Target, BrnT family toxin from Moraxella (the sequence may be one domain of it): MNQTHIINDITFEWDSNKALLISKTHGVTFQECATILFNPTTITKQDYRDYGERRFISTGCSDKARILTVVWTERYDKIRLITGFLASKDQIKEFYYG
Starting binder, an 83-residue minibinder and the first parent sequence: MESQTWTYRLNGNIRVRLTVEPPPDSSSERMRVLLLAQQVINHLGLLPEVKRKGKASYEVSERVEFGKGETVEVKLKIELEKI

Predicted complex (target, then binder):
């Protein structure tokens, strides 16, 4: 079951079961994950692997002042959030030090 | 209208205004414009500039893949202001 969330005329979507899972296992919501995408300090890379769709991995600071990593893809009229979690030590190092 | 403007706050004390022409027509296109803005802000050091001077702005034209795979020249005006 898909849920939607709109910020600044960008429609985000995600699976409701995945939202429950990442809330329980990582302590994050997809709502918070979406906020890092508007932070200009966020670093975004395309995943090299060929999944049959273009996936992006973003690491940045959320509206709760936490460094998150968010995996997402484009679905034309929506941005699909695939998963999200607190950034790893190596991802935090990349975020701050490049 | 030939453009779209977004305004939002960053870190509570910096206002960001993005004006994009032509206006994007989908969330995917809007996200691509946002990513371009982030690259420009980051690579040109606009955040340190606005902290130092109270404001910073930049205008860029770039070819961006829009919609159904068409490449469109996008004009993006970025305005940062310390609040």
């Amino acid at each position: 079951m898909n849920q939607t969330h709109i910020i600044n005329d960008i429609t985000f979507e995600w699976d409701s079961n995945k939202a429950l899972l990442i809330s329980k296992t990582h302590g994050v919501t997809f709502q918070e994950c979406a906020t890092i995408l508007f932070n200009p300090t966020t670093i975004t890379k395309q995943d090299y692997r060929d999944y049959g769709e273009r996936r992006f991995i973003s690491t940045g600071c959320s509206d709760k002042a936490r460094i998150l990593t968010v995996v997402w893809t484009e679905r034309y009229d929506k941005i699909r959030l695939i998963t999200g979690f607190l950034a790893s030590k190596d991802q935090i190092k990349e975020f701050y030090y490049g | 209208m030939e453009s779209q403007t977004w305004t939002y706050r960053l870190n509570g004390n910096i206002r960001v205004r993005l004006t994009v022409e032509p206006p994007p027509d989908s969330s995917s296109e809007r996200m691509r414009v946002l990513l371009l803005a982030q690259q420009v802000i980051n690579h040109l050091g606009l955040l340190p500039e606005v902290k130092r001077k109270g404001k910073a702005s930049y205008e860029v034209s770039e070819r961006v893949e829009f919609g159904k795979g068409e490449t469109v020249e996008v004009k993006l005006k970025i305005e940062l202001e310390k609040i």

Everything here is computed, not measured: the interfaces are built by a model, and the effect of each mutation on binding is predicted by scoring them.

## Trial 1: position 38

Q38 sits in helix 1 of the binder. What happens when a polar side chain gives way to a greasy one of similar size, Q to L at position 38?

Prediction: the modelled interface improves, and L38 is carried into the parent sequence. Before the mutation, the binder's Q38 hydrogen-bonds to the backbone of the target's L37 and N39 and lies against N39 and P40. Afterwards those hydrogen bonds are gone, but L38 touches the target's F38 as well as N39 and P40. A likely reason is that a nonpolar side chain suits F38 and P40 better than an amide does. Nearby, the binder's S28 trades a hydrogen bond to E74 for one to the backbone of Y76, and L35 loses its contact with T44.

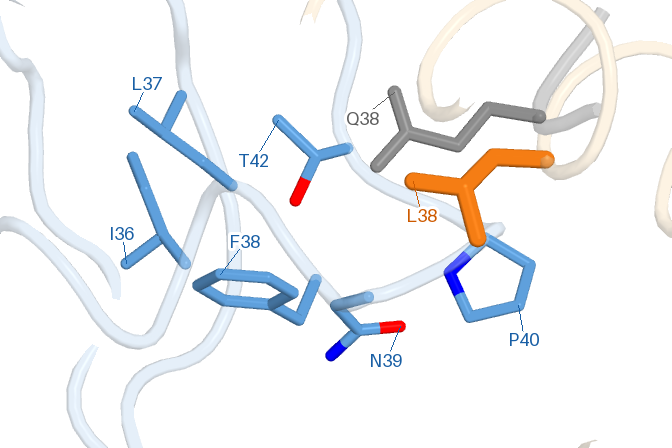
Q to L at position 38, with the old side chain in gray, the new one in orange and the target's L37, F38, N39 and P40 in blue. Each close-up shows one of several predicted models, with close polar atoms joined by dashes; the discussion ignores those that don't recur across predictions.

## Trial 2: positions 32 and 47

Now two mutations arrive together: R to A at position 32, in helix 1, and L to M at position 47, in helix 2. One removes a charge and most of a long side chain; the other exchanges two nonpolar residues. What should we expect of the pair?

Prediction: the pair is strongly damaging, and the parent sequence stays as it was. The binder's R32 forms a salt bridge with the target's E74, although it also sits near the like charge of R54. A32 has no steady contact with the target at all. At position 47, leucine rests on P40, while methionine only grazes it. The lost charge pairing with E74 is the likelier cause, but this trial alone cannot separate the two mutations.

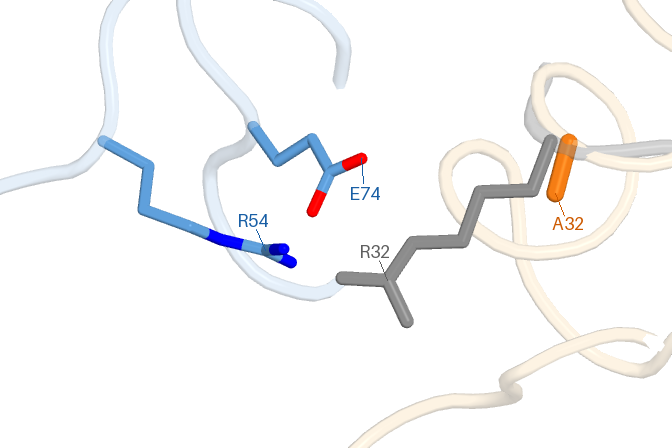
R to A at position 32, shown with the target's R54 and E74.

## Trial 3: positions 29 and 35

Would a larger, aromatic side chain help in the middle of helix 1? The mutations are E to S at position 29 and L to F at position 35.

Prediction: binding is weaker than for the parent sequence, which is kept. Position 29 has no steady target contact before or after. The binder's L35 lies against the target's W72, and F35 reaches both W72 and L37. So the new side chain gains a neighbor, yet contacts fade elsewhere: S27 leaves I10, S28 loses its hydrogen bond to the backbone of Y76, and R30 no longer rests on D9. Perhaps the bulkier ring disturbs the fit of the helix, though the two mutations are not tested apart.

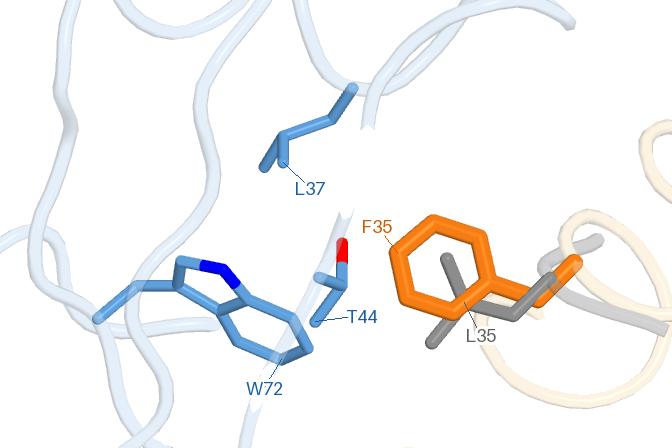
L to F at position 35, shown with the target's L37, T44 and W72.

## Trial 4: position 30

Arginine and lysine are both long and positively charged. Does it matter which one stands in helix 1 when R becomes K at position 30?

Prediction: hardly at all; the mutation is tolerated, with binding about level, and the parent sequence keeps R30. The binder's R30 hydrogen-bonds to the backbone of the target's D9 and touches D9 and I10. K30 keeps the hydrogen bond, adds a salt bridge with D9 and still touches I10, while S27 loses its own contact with I10. The shared positive charge probably explains the small difference, since either residue can face the acidic D9.

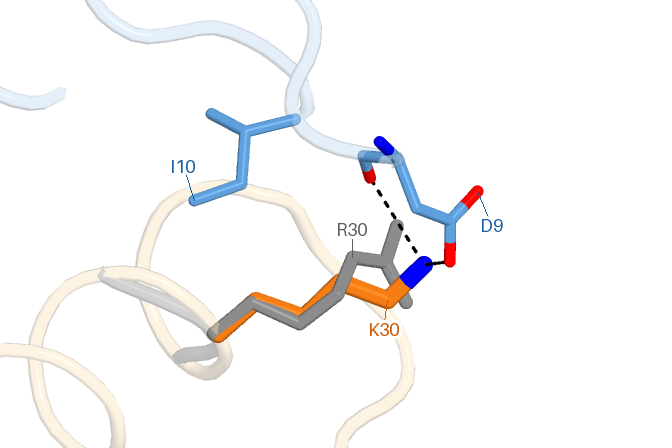
R to K at position 30, shown with the target's D9 and I10.

## Trial 5: positions 6, 28 and 30

The lysine returns, this time in company: W to L at position 6 in strand 1, S to P at position 28 in helix 1, and R to K at position 30. What might a smaller nonpolar residue and a proline bring?

Prediction: the trio is advantageous, and all three mutations enter the parent sequence. The binder's W6 hardly meets the target's N8, whereas L6 rests on D9. S28 touches E74 and Y76 and hydrogen-bonds to Y76 through both its side chain and its backbone. P28 gives up those bonds and lies against E74, D77 and K78 instead. K30 holds D9 by hydrogen bond and salt bridge. S27 gains T11 but loses its backbone bond with Y76, and S26 lets go of Y76 too. Since R to K alone changes little in the previous trial, the gain more likely comes from L6, P28 or the combination; the contacts do not say which.

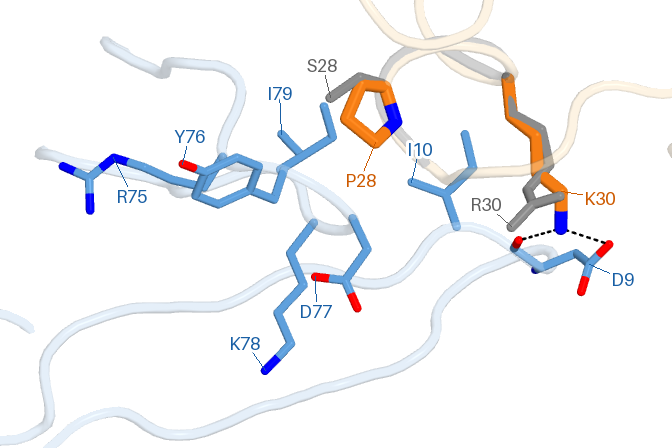
S to P at position 28 and R to K at position 30, shown with the target's D9, I10, Y76, D77 and K78.

## Trial 6: positions 28 and 41

What if charge replaces nonpolar surface at two places on helix 1, with P to R at position 28 and I to E at position 41?

Prediction: the modelled interface deteriorates badly, and neither mutation is kept. The binder's R28 touches E74 and Y76 and recovers a backbone hydrogen bond with Y76, but it gives up the contacts P28 has with D77 and K78. I41 rests on the target's P40, and E41 scarcely reaches it. Farther away, L6 loses D9 and Y8 loses its hydrogen bond to the backbone of F38, even as S26 and S27 pick up new bonds. Charged glutamate is a poor partner for nonpolar P40, which may be part of the cost, but the trial does not divide the blame.

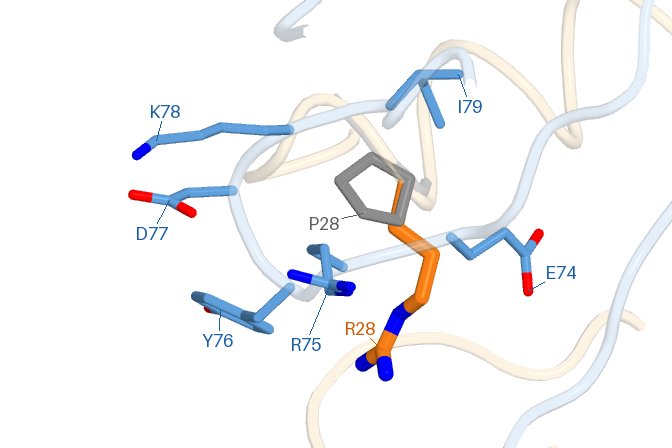
P to R at position 28, shown with the target's E74, Y76, D77 and K78.

## Trial 7: positions 6 and 65

Can the binder manage with less at its edges? L becomes A at position 6 in strand 1, and E becomes T at position 65 in strand 3.

Prediction: binding is far weaker, so the parent sequence stands. The binder's L6 rests on D9, and A6 has no steady contact. E65 makes a salt bridge with the target's R54, and T65 makes no steady contact either. The whole pose shifts, and the hydrogen bonds from Q4 to D9 and from Y8 to the backbone of F38 disappear. Threonine carries no charge to pair with R54, a plausible part of the loss; how much belongs to A6 remains open.

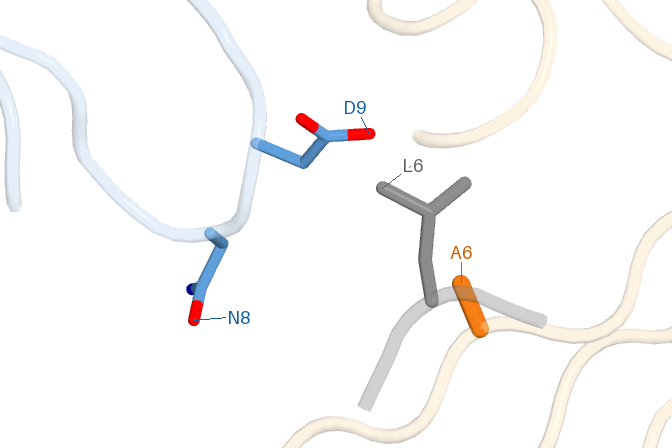
L to A at position 6, shown with the target's N8 and D9.

## Trial 8: positions 10 and 65

Suppose position 65 becomes aromatic instead, E to F, while a neighboring strand takes L to I at position 10. Is a large nonpolar side chain a fair exchange for a charge here?

Prediction: this pair is also heavily damaging, and it is not adopted. The binder's I10 still rests on the target's P40, as L10 does. At position 65 the salt bridge with R54 vanishes, and F65 only skims that residue. Y8 again loses its hydrogen bond to the backbone of F38. Phenylalanine cannot answer the charge on R54, which may explain much of the drop, though L to I has not been tried alone.

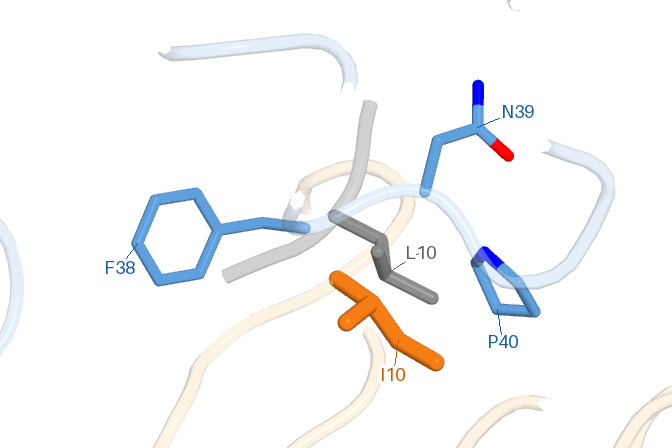
L to I at position 10, shown with the target's F38, N39 and P40.

## Trial 9: position 65

Now position 65 is changed by itself. What follows when E becomes R, reversing the charge in strand 3?

Prediction: the mutation alone diminishes binding severely, and E65 remains in the parent sequence. E65 forms a salt bridge with the target's R54. For R65 the model gives no placement it can trust, so new contacts cannot be read. Like charges repel, and setting one arginine near another is the probable trouble. With T, F and R all tried, every replacement at this position appears in a much weaker prediction, but only R is isolated.

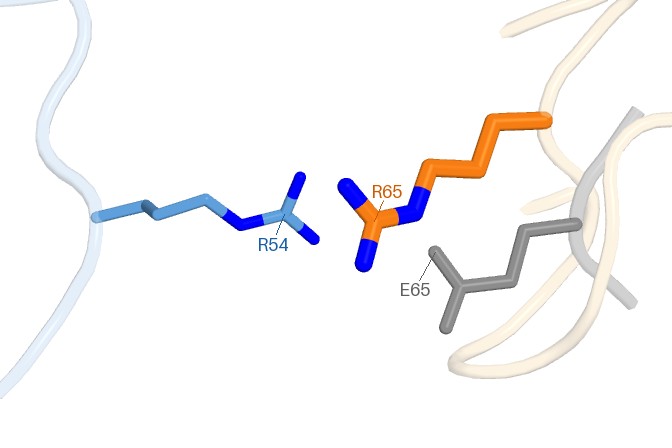
E to R at position 65, shown with the target's R54.

## Trial 10: positions 6 and 38

Both positions here have already been changed once. How do they respond to L to M at position 6 and L to H at position 38?

Prediction: the pair is tolerated, with binding about equal to that of the parent sequence, which is retained. M6 loses the steady contact that L6 has with D9. The binder's H38 touches the same target residues as L38 does: F38, N39 and P40. Y8 loses its hydrogen bond to the backbone of F38, while S27 gains a contact with K78. Histidine's ring can still lie against these neighbors, which perhaps keeps the cost low. Notice that losing the Y8 bond does not by itself guarantee a large drop.

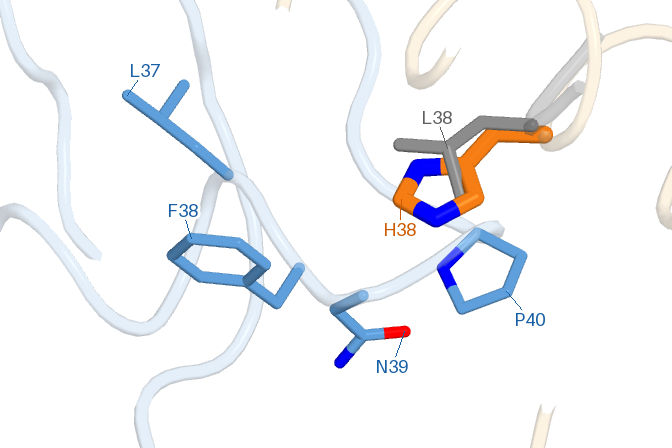
L to H at position 38, shown with the target's L37, F38, N39 and P40.

## Trial 11: position 27

S27 is a small residue at the start of helix 1. Is there room for something much larger, S to Y at position 27?

Prediction: the mutation is severely damaging, and S27 stays. The serine touches the target's I10 and T11, and its side chain hydrogen-bonds to the backbone of T11. With tyrosine the model finds no placement it trusts, so there are no reliable new contacts to describe. Size is the simplest explanation: a bulky ring probably does not fit where a small side chain sits close to the target.

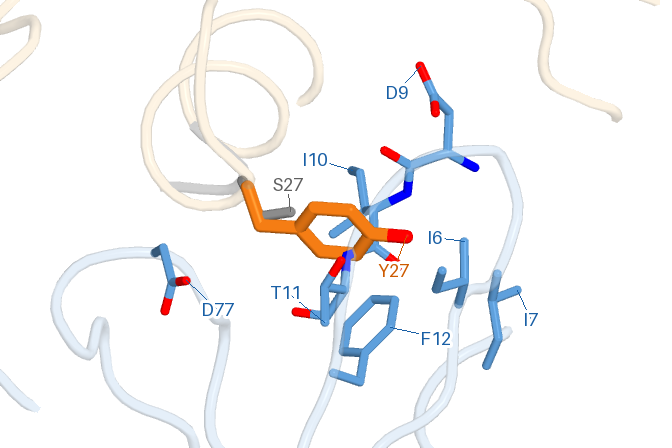
S to Y at position 27, laid onto the earlier design's pose, with the target's I10, T11 and D77 among the residues drawn.

## Trial 12: positions 4 and 42

Consider Q to S at position 4, in strand 1, together with N to K at position 42, in helix 1. One shortens a polar side chain; the other adds length and a positive charge. Which way does the balance tip?

Prediction: this binder is expected to bind more tightly, and both mutations join the parent sequence. The contacts alone would not suggest it. Q4 hydrogen-bonds to the target's D9, and S4 makes no steady contact. N42 and K42 both rest on P40. L6 loses its contact with D9, and S27 gains one with K78. Nothing in this list clearly accounts for the gain, and the two mutations have not been separated.

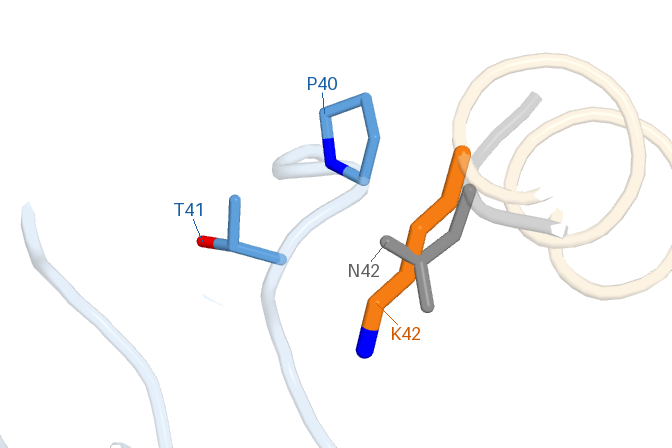
N to K at position 42, shown with the target's P40 and T41.

## Trial 13: positions 31, 34 and 38

Three nonpolar residues on helix 1 are exchanged for other largely nonpolar ones: M to L at position 31, L to M at position 34 and L to W at position 38. Is greasiness all that matters?

Prediction: the interface deteriorates sharply, and none of the three is adopted. The binder's M31 touches I10, F12, L37, W72 and I79; L31 keeps all but F12. M34 adds I10 and L37 to the contact L34 has with F38. W38 keeps the neighbors of L38 and adds a hydrogen bond to the backbone of L37. Yet Y8 and K30 lose their hydrogen bonds to the backbone of F38 and D9, and S27 loses T11. Shape and size probably matter here as well as polarity, but no single mutation can be blamed.

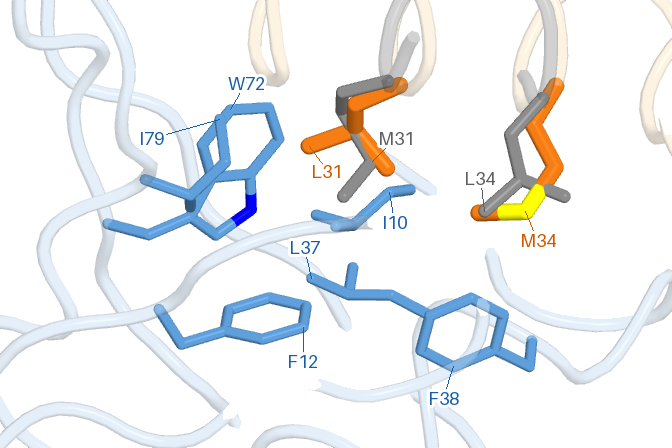
M to L at position 31 and L to M at position 34, shown with the target's I10, F12, L37, F38, W72 and I79.

## Trial 14: positions 36 and 68

What about residues that do not face the target? L becomes I at position 36 in helix 1, and K becomes S at position 68 in a loop.

Prediction: binding is essentially unchanged, and the parent sequence is kept. Neither position has a steady target contact before or after, which fits the flat result. The one recorded difference is that L6 touches D9 again, with no evident benefit.

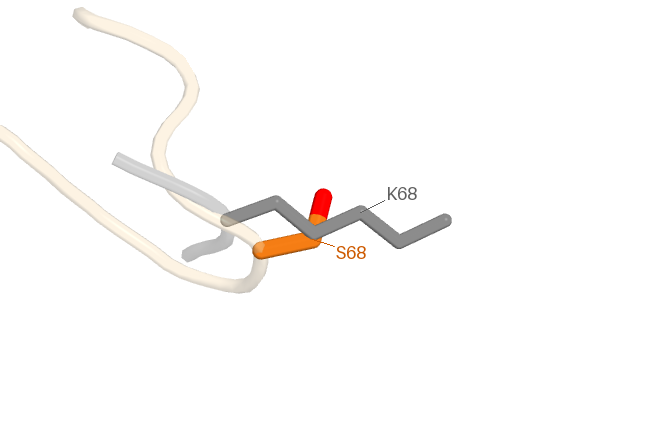
K to S at position 68, where no target residue lies close enough to be drawn.

## Trial 15: position 7

Strand 1 carries T7 between two positions already examined. Does trimming it slightly, T to S at position 7, register at the interface?

Prediction: the mutation is tolerated, with no meaningful change, and T7 stays. Neither residue has a steady contact with the target. Both are small and carry a hydroxyl group, so a muted response is unsurprising.

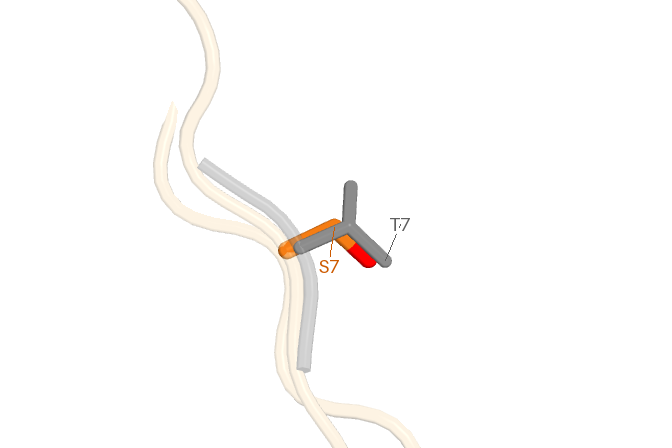
T to S at position 7, where no target residue lies close enough to be drawn.

## Trial 16: positions 10 and 38

If more hydrogen bonds meant better binding, arginine could look attractive. What do L to Y at position 10 and L to R at position 38 do together?

Prediction: the pair is highly damaging, and the parent sequence is unchanged. The binder's Y10 touches N39 and P40, just as L10 does. R38 gains hydrogen bonds to T44 and to the backbone of L37, N39 and T42, but no longer rests on the target's F38. A charged side chain probably suits this largely nonpolar spot poorly, despite its added bonds. The role of Y10 is unresolved.

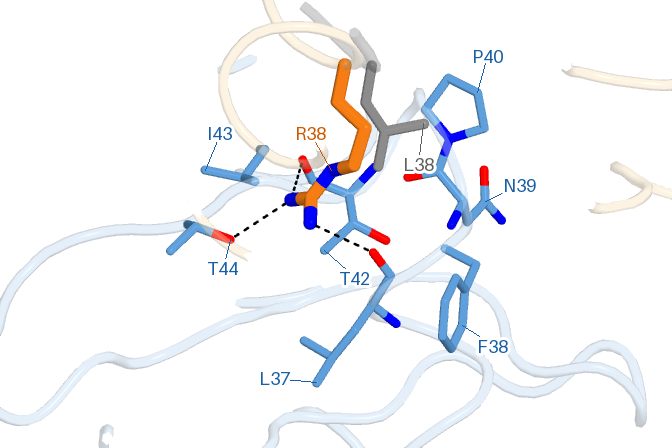
L to R at position 38, shown with the target's L37, F38, N39, P40, T42 and T44.

## Trial 17: position 47

The mutation L to M at position 47 appeared earlier beside R to A at position 32. What does it do alone?

Prediction: very little; binding stays about level, and L47 is retained. Leucine rests on the target's P40, while methionine barely reaches it. Both are nonpolar, which may be why the change is mild. This also makes the loss of R32 the likelier culprit in the earlier pair, although the two trials start from different parent sequences.

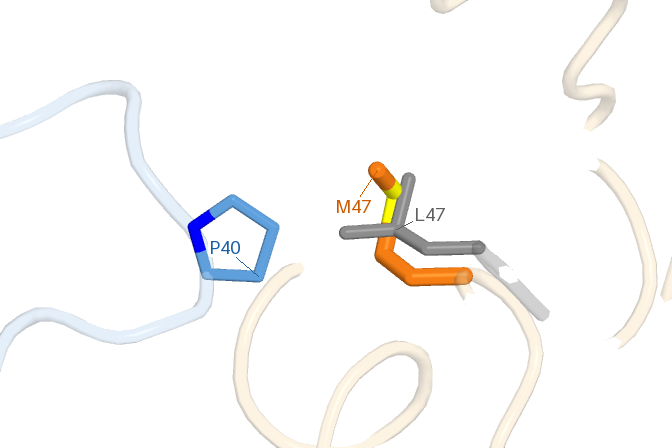
L to M at position 47, shown with the target's P40.

## Trial 18: positions 8, 35 and 42

Here are three at once: Y to H at position 8 in strand 1, and L to F at position 35 and K to R at position 42 in helix 1. Can the interface absorb them?

Prediction: binding is much weaker, and all three are set aside. The binder's Y8 touches N8 and F38 and hydrogen-bonds to the backbone of F38; L35 rests on W72, and K42 on P40. The model offers no trustworthy placement for any of the replacements. Histidine is smaller and more polar than tyrosine, a possible weakness beside F38, but the shares of the three mutations are unknown.

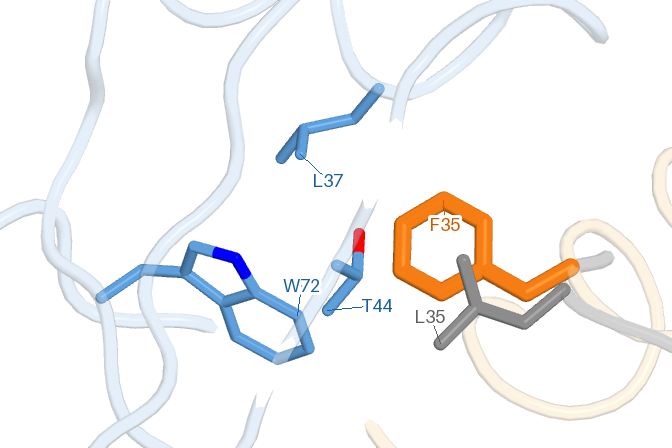
L to F at position 35, laid onto the earlier design's pose, with the target's L37, T44 and W72.

## Trial 19: positions 10, 26 and 42

Finally for these positions, try L to E at position 10 in strand 1, S to R at position 26 in a loop, and K to M at position 42 in helix 1. Where would each new side chain find a partner?

Prediction: the combination is severely damaging, and the parent sequence stands. L10 rests on the target's N39 and P40, S26 just brushes D77, and K42 lies on P40. None of the new side chains is placed with confidence. Putting charged glutamate where leucine meets P40 is a plausible fault, but the trial cannot isolate it.

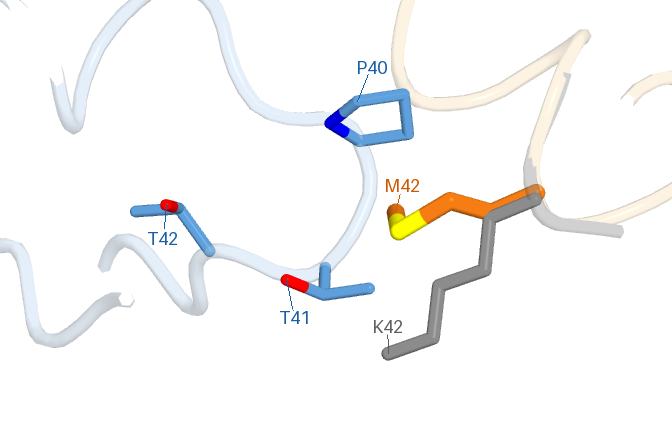
K to M at position 42, laid onto the earlier design's pose, with the target's P40, T41 and T42.

## The design that remains

The overall best is the parent sequence left by trial 12. It carries Q4S, W6L, S28P, R30K, Q38L and N42K, and it is predicted to bind far more tightly than the starting binder. Whether it truly binds is unknown.

Final binder: MESSTLTYRLNGNIRVRLTVEPPPDSSPEKMRVLLLALQVIKHLGLLPEVKRKGKASYEVSERVEFGKGETVEVKLKIELEKI

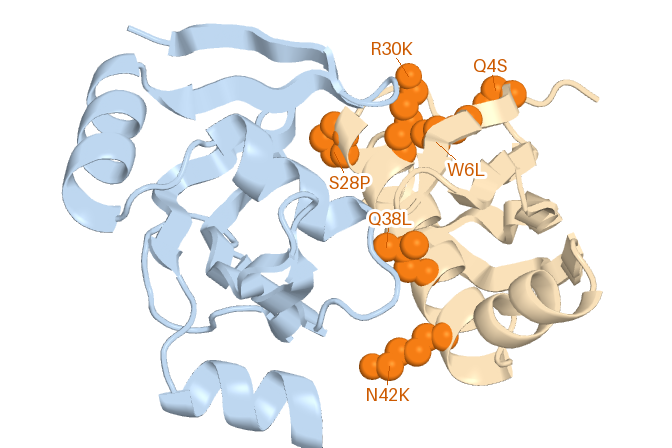
The whole final complex, with the target in pale blue, the binder in pale orange and the side chains that differ from the start as orange spheres.

## What this target wants from a binder

The predictions favor a helix that sets nonpolar side chains against the target's own nonpolar surface. The binder's M31 meets I10, F12, L37, W72 and I79, L35 meets W72, and L34 and L38 meet F38. Position 38 gives the clearest lesson: leucine beats glutamine on its own, histidine is tolerated beside another mutation, and tryptophan and arginine appear only in much weaker combinations. L10, I41 and L47 rest on P40; methionine is tolerated at 47, while charge at 10 or 41 looks unwise, though it was tested only in company.

Around that core, the predictions favor matched charges: a positive residue at 30 facing D9, where lysine and arginine do about equally well, and R32 facing E74. Keep E65 as well. Its reversal to arginine is strongly damaging alone, even though the final model shows no steady contact between E65 and R54. At 27, keep the side chain small. Proline at 28 and lysine at 42 belong to improved combinations, so their separate worth is unsettled.

Avoid counting contacts as if they were all equal. A lost hydrogen bond can accompany a gain, as at position 4, and new ones can accompany a steep loss, as with R38. Positions 7, 36 and 68, away from the target, offer little predicted leverage.